The target is a putative 4-hydroxy-4-methyl-2-oxoglutarate aldolase from Actinomycetes.

Target sequence: MPPELDAPMHWPVVGTASVVDVLEQEGIEGVILAGARGRGRFVGPALTVELAVDEAADPFPRGEGPARQVDIAEMWNYLDSAPRGSVLVISTNAQPVTTVGGVTAATALGRGIAGIVTDGGIRDTDEIYEYAIPIRHLTSDPRAMRDRTRLRSCGQPVRFGEVRVAVGDLVVGDGDGVVCVPRDVAAGVIERALVIEGRERVWAQSARSLRSIAASFDEVSRVHGRPH

Starting binder sequence: MEVEELEPFDTELDGVPARVAPRRRRSSNGRGTSLYPAVYFEVDGEWYLSPANEEYDIDDDTDEDELILDAARRALARSR

Predicted complex (target, then binder):
Amino acid sequence: MPPELDAPMHWPVVGTASVVDVLEQEGIEGVILAGARGRGRFVGPALTVELAVDEAADPFPRGEGPARQVDIAEMWNYLDSAPRGSVLVISTNAQPVTTVGGVTAATALGRGIAGIVTDGGIRDTDEIYEYAIPIRHLTSDPRAMRDRTRLRSCGQPVRFGEVRVAVGDLVVGDGDGVVCVPRDVAAGVIERALVIEGRERVWAQSARSLRSIAASFDEVSRVHGRPH
Amino acid sequence: MEVEELEPFDTELDGVPARVAPRRRRSSNGRGTSLYPAVYFEVDGEWYLSPANEEYDIDDDTDEDELILDAARRALARSR
Repeated sequence: MPPELDAPMHWPVVGTASVVDVLEQEGIEGVILAGARGRGRFVGPALTVELAVDEAADPFPRGEGPARQVDIAEMWNYLDSAPRGSVLVISTNAQPVTTVGGVTAATALGRGIAGIVTDGGIRDTDEIYEYAIPIRHLTSDPRAMRDRTRLRSCGQPVRFGEVRVAVGDLVVGDGDGVVCVPRDVAAGVIERALVIEGRERVWAQSARSLRSIAASFDEVSRVHGRPH
Repeated sequence: MEVEELEPFDTELDGVPARVAPRRRRSSNGRGTSLYPAVYFEVDGEWYLSPANEEYDIDDDTDEDELILDAARRALARSR
């Protein structure tokens, strides 16, 4: 049998497009980001965080009094407990608030986090990209989280549009975007996505050799059945 | 197209503990049946799904058990 739900599991790199193809066959809406910025590819179980605009904050703080930092400590403690290979999923409900900076990204890298996903903004973008931690995000913002962003929850389901992401759901990201697969079907979905990728790889190789989409389609269909 | 889950089994592939979860799929064009092994392997108490999940067409003369084991060995070899 595949590993039990609680067993550590490592997933192979797989394309979001192939995963979406399978999800659509199952009638599941899974795309959580399209057209995102970032680098790298990742596959791993979700760790969920929800952040929100701190509407009470002063965006131009002049004093050196205590910042509102208590929410950050809770999020950092949650991250410190993260299993290796997890994907950090930070929902802002599409608000362009700062979510991740260089220190948080460096910590995630040291913890073995497989990737970071947010519909918000990141800070220290060049530094984060140099770390080479896989990440997909909608915006960048040079302003700090402090006094602008507050923590709503850790470990609770979050939303990206109409798609709900719960802890342990499988999150796949690449240059096309980010897709969430419900945990209870993740094994079957990834297995089938890998089959699709194998067939498409053969088709692409044939197309380069024959320099014809039509001829390569006929050849692949004759040998392996119709590509998806 | 429906994918049938066959009986999974534990084995050792080239010295590596593995679980094989075979799948049978009837092709979308209705002309044939295929198998793929879906190999999970264990290293240091952690499990990995092999990225090498390839389909193999079968017919009435195919020894399915032999095919699955051979496919699983190839899948594991490509995962190293």

Every structure and binding outcome here is a computer prediction, not a measurement.

## Mutant 1: Y48W

Is Y48W an upgrade over the starting binder? No, it is predicted to be a large downgrade. The binder's Tyr48, on its fifth strand, rests against the target's His10. With tryptophan there, no reliable bound arrangement emerges. Both side chains are aromatic, and the lone contact does not explain so large a drop. The starting design remains the parent, the best design so far, on which the next mutant is built.

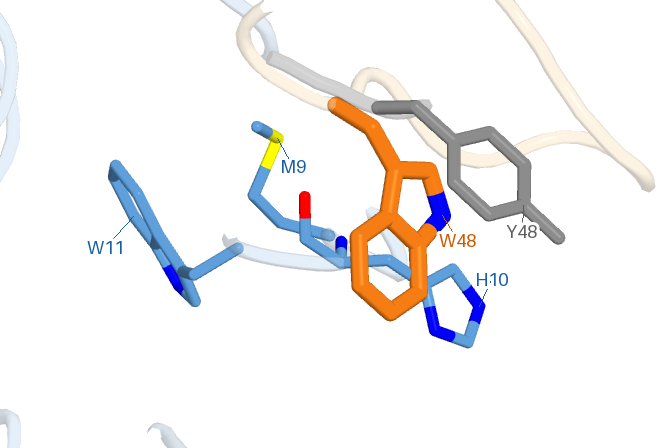
Y48W overlaid on the parent's pose near target Met9, His10 and Trp11, with the old side chain gray, the new one orange and target residues blue. Each close-up shows one of several predicted models, with close polar atoms joined by dashes; a bond that most other predictions lack is treated as absent in the text.

## Mutant 2: M1L, R19A, Y36L

True or false: M1L, R19A and Y36L together strengthen binding. False; predicted binding gets much weaker. In the parent, the binder's Met1 grazes target Arg192, Arg19 on the third strand brushes target Pro2 and Pro3, and Tyr36 on the fourth lies against target Val195. The mutant has no dependable placement. Trading a broad ring for leucine may leave Val195 less covered, but any of the three mutations could be responsible.

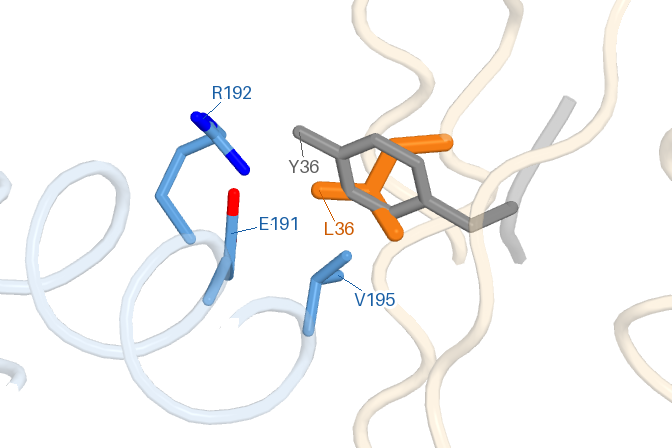
Y36L with target Glu191, Arg192 and Val195.

## Mutant 3: R19Y, R25Y, D57P

How would binding shift if the binder took on R19Y, R25Y and D57P? It is predicted to strengthen greatly. On the third strand, Arg19 made only glancing contact, whereas Tyr19 presses against the target's Met1 and Pro2. Arg25 sat near another positive charge, target Arg199, whereas Tyr25 lies against target Arg192 and Val195. In a loop, Asp57 had no lasting contact, and Pro57 just reaches target Val223.

The binder also repositions. Its Met1 settles on target Val195 and Ile196, and its Glu55 on Arg199, while its Ala38 loses packing with Glu191 and its Leu49 with Ile190 and Leu194. Relieving charge repulsion and adding rings against nonpolar atoms plausibly both help, though the credit cannot be divided. This mutant becomes the parent.

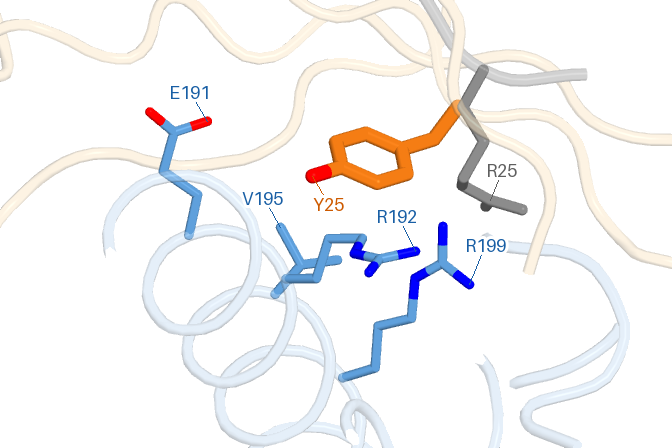
R25Y with target Glu191, Arg192, Val195 and Arg199.

## Mutant 4: S34L

Could you say whether S34L is likely to hurt the interaction? Yes, it likely hurts a great deal. Ser34, on the binder's fourth strand, only skims target Arg199, and the leucine mutant finds no convincing fit. A bulky, nonpolar group may sit poorly beside that charge, though so faint a contact is thin evidence.

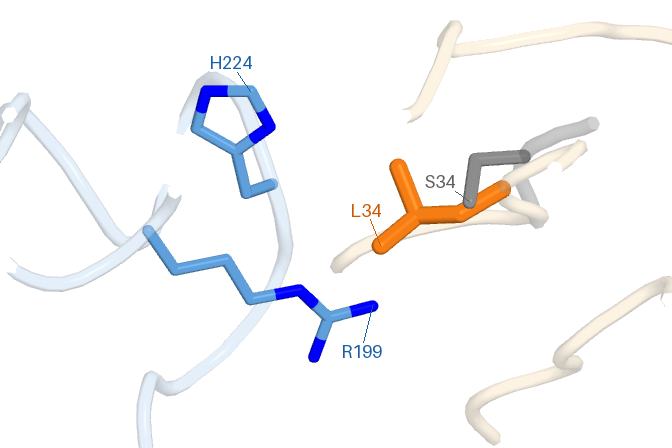
S34L overlaid on the parent's pose near target Arg199 and His224.

## Mutant 5: Y40M

Would you expect Y40M to help the binder engage the target? No, it is expected to hinder engagement severely. Tyr40, also on the fourth strand, touches target Pro2, Met9, Trp11 and Glu191 and hydrogen bonds to Glu191. It thus bridges the target's N-terminal loop and a helix. Methionine offers neither a flat ring nor a hydroxyl, which may be why no reliable complex emerges.

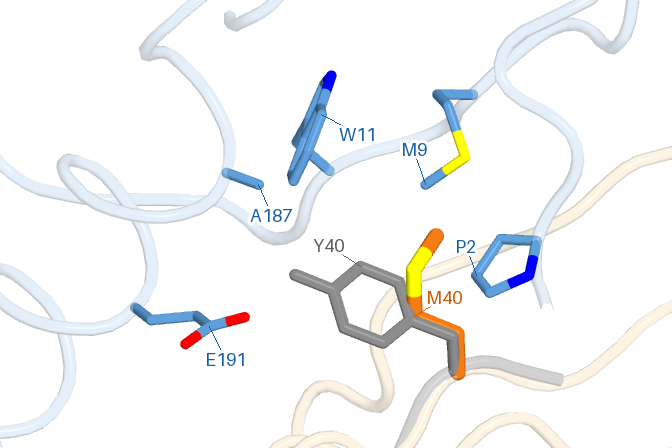
Y40M overlaid on the parent's pose among target Pro2, Met9, Trp11 and Glu191.

## Mutant 6: W47H

Is W47H an upgrade over the parent? No, it is a steep predicted downgrade, with the binder's position left uncertain. Trp47, on the fifth strand, covers target Pro2 and Pro3 while its backbone hydrogen bonds to those of Pro8 and His10. Histidine could make the same backbone bonds, so the likelier loss is the broad indole ring, a good partner for proline.

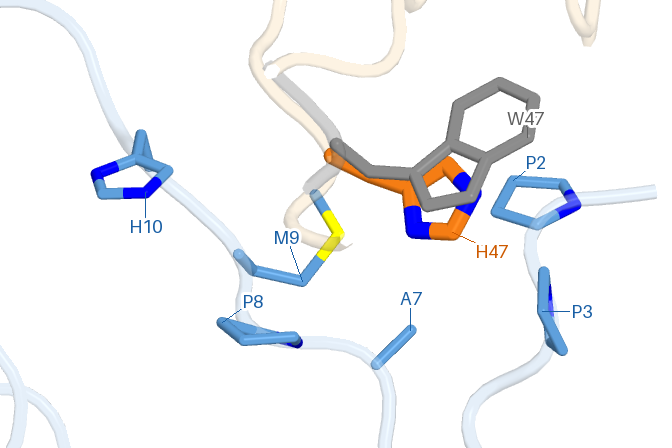
W47H overlaid on the parent's pose near target Pro2, Pro3, Pro8 and His10.

## Mutant 7: Y19R, A38F, E55D

True or false: Y19R, A38F and E55D improve binding. False; modelled binding falls sharply, and no clear docking remains. Y19R removes the ring lying on the target's Met1 and Pro2. A38F adds bulk on the fourth strand, where alanine just meets target Glu191. E55D shortens a loop residue that touches target Val195 and forms a salt bridge with Arg199. Lost packing, crowding and shorter reach are all possible causes.

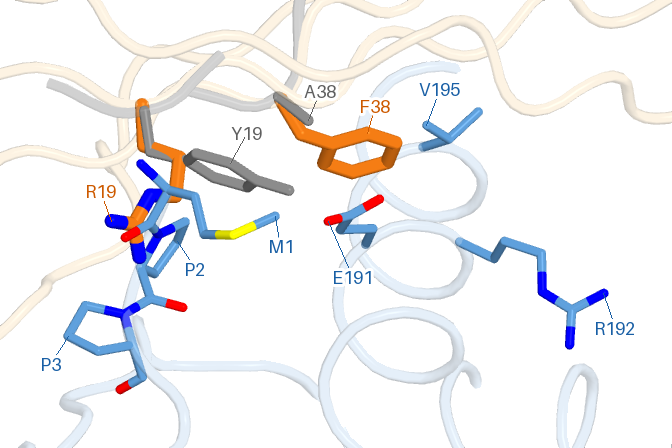
Y19R and A38F overlaid on the parent's pose near target Met1, Pro2 and Glu191.

## Mutant 8: M1L, Y36I, E46H

How would binding shift with M1L, Y36I and E46H? It would likely weaken greatly. In the parent, the binder's Met1 lies on target Val195 and Ile196, Tyr36 also covers Val195, and Glu46 on the fifth strand touches target Pro8 and hydrogen bonds to His10. The mutant's placement is unresolved. Like mutant 2, it alters both Met1 and Tyr36, hinting that their shapes matter without isolating either.

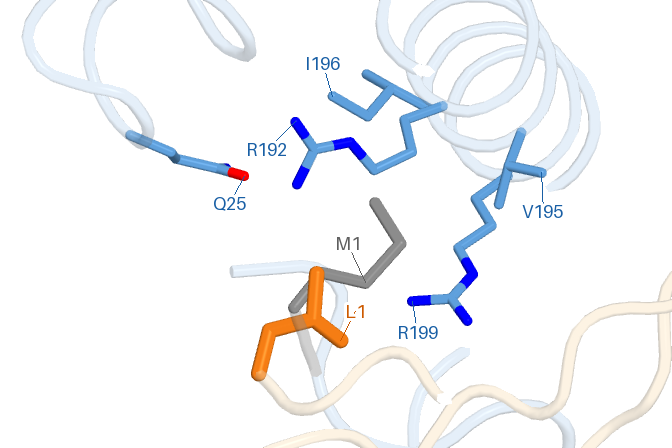
M1L overlaid on the parent's pose near target Arg192, Val195 and Ile196.

## Mutant 9: D10T, L49F, P51L

Are D10T, L49F and P51L likely to hurt the interaction? Yes, the predicted harm is large, and no trustworthy arrangement is found. Asp10, on the binder's second strand, hydrogen bonds to the backbone of the target's Met1. Leu49, on the fifth, pairs its backbone with target His10 and nestles against Trp11 and Pro12, while Pro51 in the next loop also meets Pro12. Larger residues may crowd this spot, but the changed hydrogen bonding group at position 10 could matter too.

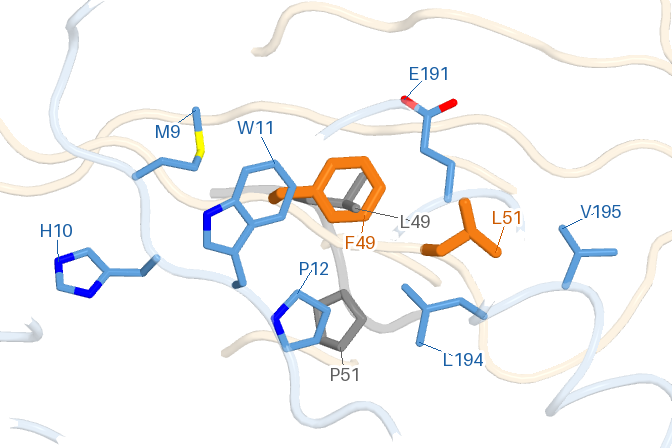
L49F and P51L with target His10, Trp11, Pro12 and Leu194.

## Mutant 10: E55K

Would you expect E55K to help engagement? No, it is predicted to hinder it badly. The binder's Glu55 rests on target Val195 and pairs its negative charge with Arg199. Lysine puts a positive charge there, and the mutant has no settled position. Because this mutation comes alone, it shows that position 55 matters, probably through the salt bridge.

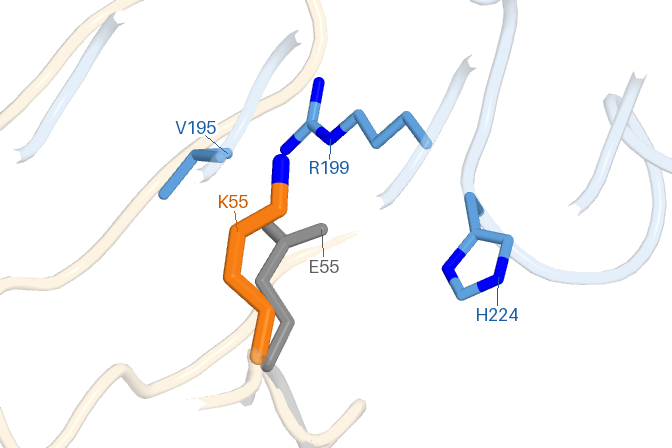
E55K overlaid on the parent's pose near target Val195, Arg199 and His224.

## Mutant 11: S27A, G45A, E55Y

Is the combination of S27A, G45A and E55Y an upgrade? No, it is a large computed downgrade, without a credible bound structure. The binder's Ser27 and Gly45, both in loops, make only light contacts, the first with target His224 and Gly225 and the second with Ala7 and Pro8. Tyrosine at 55 cannot form the salt bridge to Arg199, a natural suspect, although the alanines may contribute.

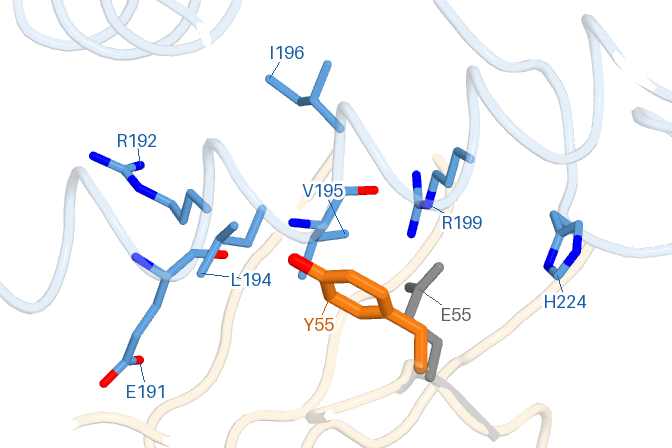
E55Y overlaid on the parent's pose near target Val195, Arg199 and His224.

## Mutant 12: N53A

True or false: N53A strengthens binding. True, predicted binding improves. This loop asparagine hydrogen bonded to the backbone of target Glu191 in the starting design, but it has no persistent target contact in the parent, and neither does alanine.

The differences lie elsewhere. The binder's Ala38 regains its packing on Glu191, Tyr40 moves from target Met9 to Pro8, Glu46 does the reverse, and Trp47 loses its backbone bond to Pro8. The smaller residue may let the binder settle differently, but the contacts give no direct explanation. This mutant becomes the parent.

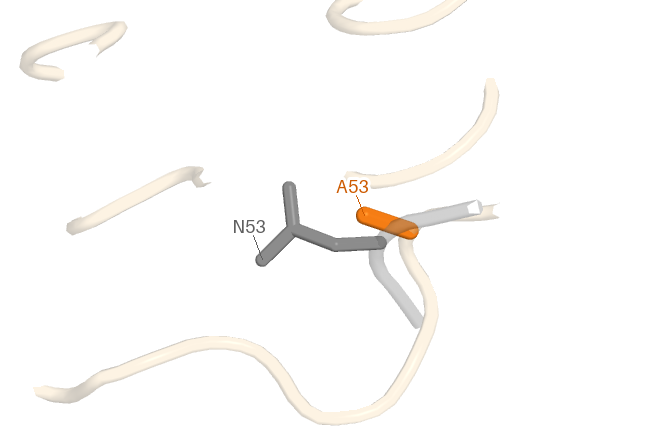
N53A, with no target residue close enough to be drawn.

## Mutant 13: T11V

How would binding shift with T11V? It would probably stay about the same. On the binder's second strand, neither threonine nor the similarly shaped valine keeps contact with the target, which likely explains the indifference. Elsewhere, Tyr40 gains target Pro2 and Pro57 loses target His224. The parent keeps Thr11.

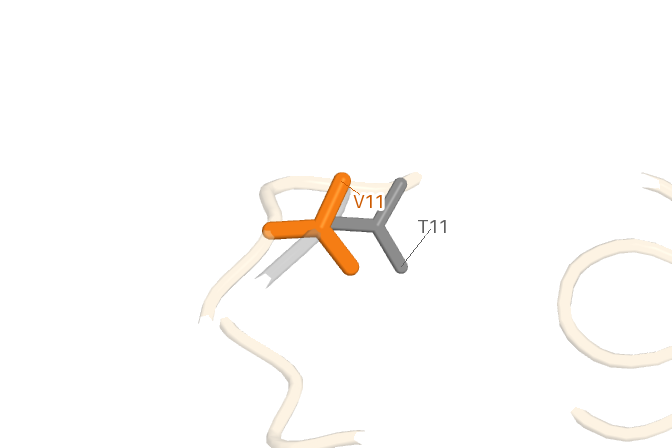
T11V, with no target residue near enough to appear.

## Mutant 14: Y48W

Is Y48W likely to hurt the interaction in the present parent? No, the predicted interaction hardly changes. Tryptophan lies against target His10 just as tyrosine does. Nearby, the binder's Tyr40 returns to target Met9, Glu46 returns to Pro8, and Trp47 shifts a backbone bond from Met9 to Pro8.

The same mutation was very costly in the starting design, so its effect seems to depend on the rest of the binder. Perhaps the improved interface tolerates it better. With nothing gained, Tyr48 stays.

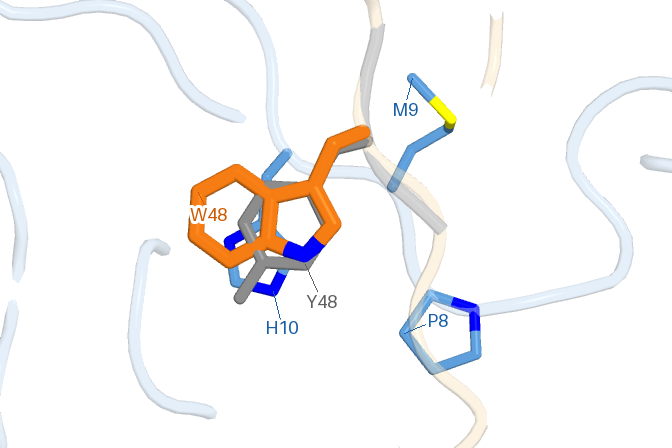
Y48W with target Pro8, Met9 and His10.

## Mutant 15: S28W, A38H, E55W

Would you expect S28W, A38H and E55W to help engagement? No, they are expected to impair it heavily, leaving no dependable complex. The binder's Ser28, in a loop, has no regular target contact, Ala38 fits against target Glu191, and Glu55 holds Arg199. All three replacements add bulk, and the last removes the salt bridge. That fits the other results at positions 38 and 55, without singling out a cause.

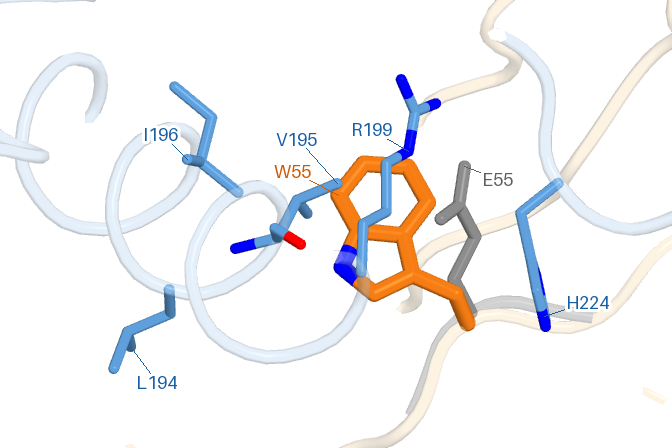
E55W overlaid on the parent's pose near target Val195, Arg199 and His224.

## What the predictions favor

The best design is mutant 12, which carries R19Y, R25Y, N53A and D57P. It is predicted to bind far better than the start, with a confidently modelled interface.

Final binder sequence: MEVEELEPFDTELDGVPAYVAPRRYRSSNGRGTSLYPAVYFEVDGEWYLSPAAEEYPIDDDTDEDELILDAARRALARSR

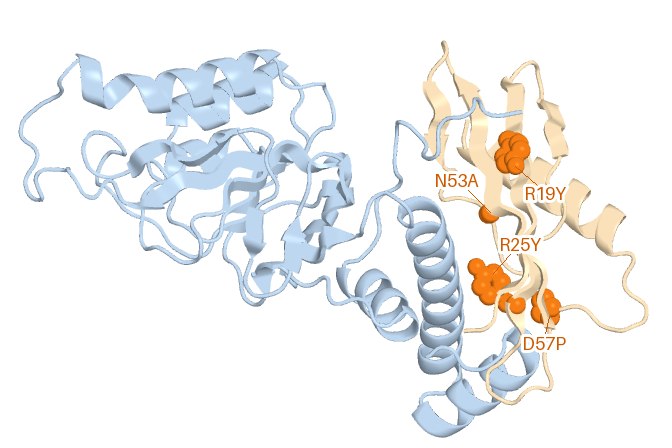
The whole final complex, with the target pale blue, the binder pale orange and the side chains that differ from the start as orange spheres.

Along the target's N-terminal loop, the predictions favor a binder strand that pairs its backbone with Met9 and His10, supported by large aromatic side chains. The binder's Trp47 and Tyr19 cover the target's Met1 and Pro2, and its Tyr40 links Pro8 to Glu191. Glu46 hydrogen bonds to target His10, with Tyr48 alongside. Leu49 fits between the loop and the helix at Ile190 and Leu194, and Pro51 rests on target Pro12.

On that helix, they favor nonpolar cover and complementary charges. The binder's Tyr25 and Tyr36 cover Val195, its Met1 lies on Arg192 and Ile196, its Arg23 pairs with Glu191, and its Glu55 pairs with Arg199. Farther along the target, Val223 and His224 meet the binder's Pro57, while alanine is preferred to asparagine at binder position 53, off the interface.

The predictions argue against a positive charge near target Arg199, leucine at binder position 34, and giving up Tyr40 or Trp47 for smaller side chains. Every mutant that replaces Glu55 fares far worse, as does every one that enlarges Ala38, Leu49 or Pro51, although the evidence for those last three comes only from combined mutations.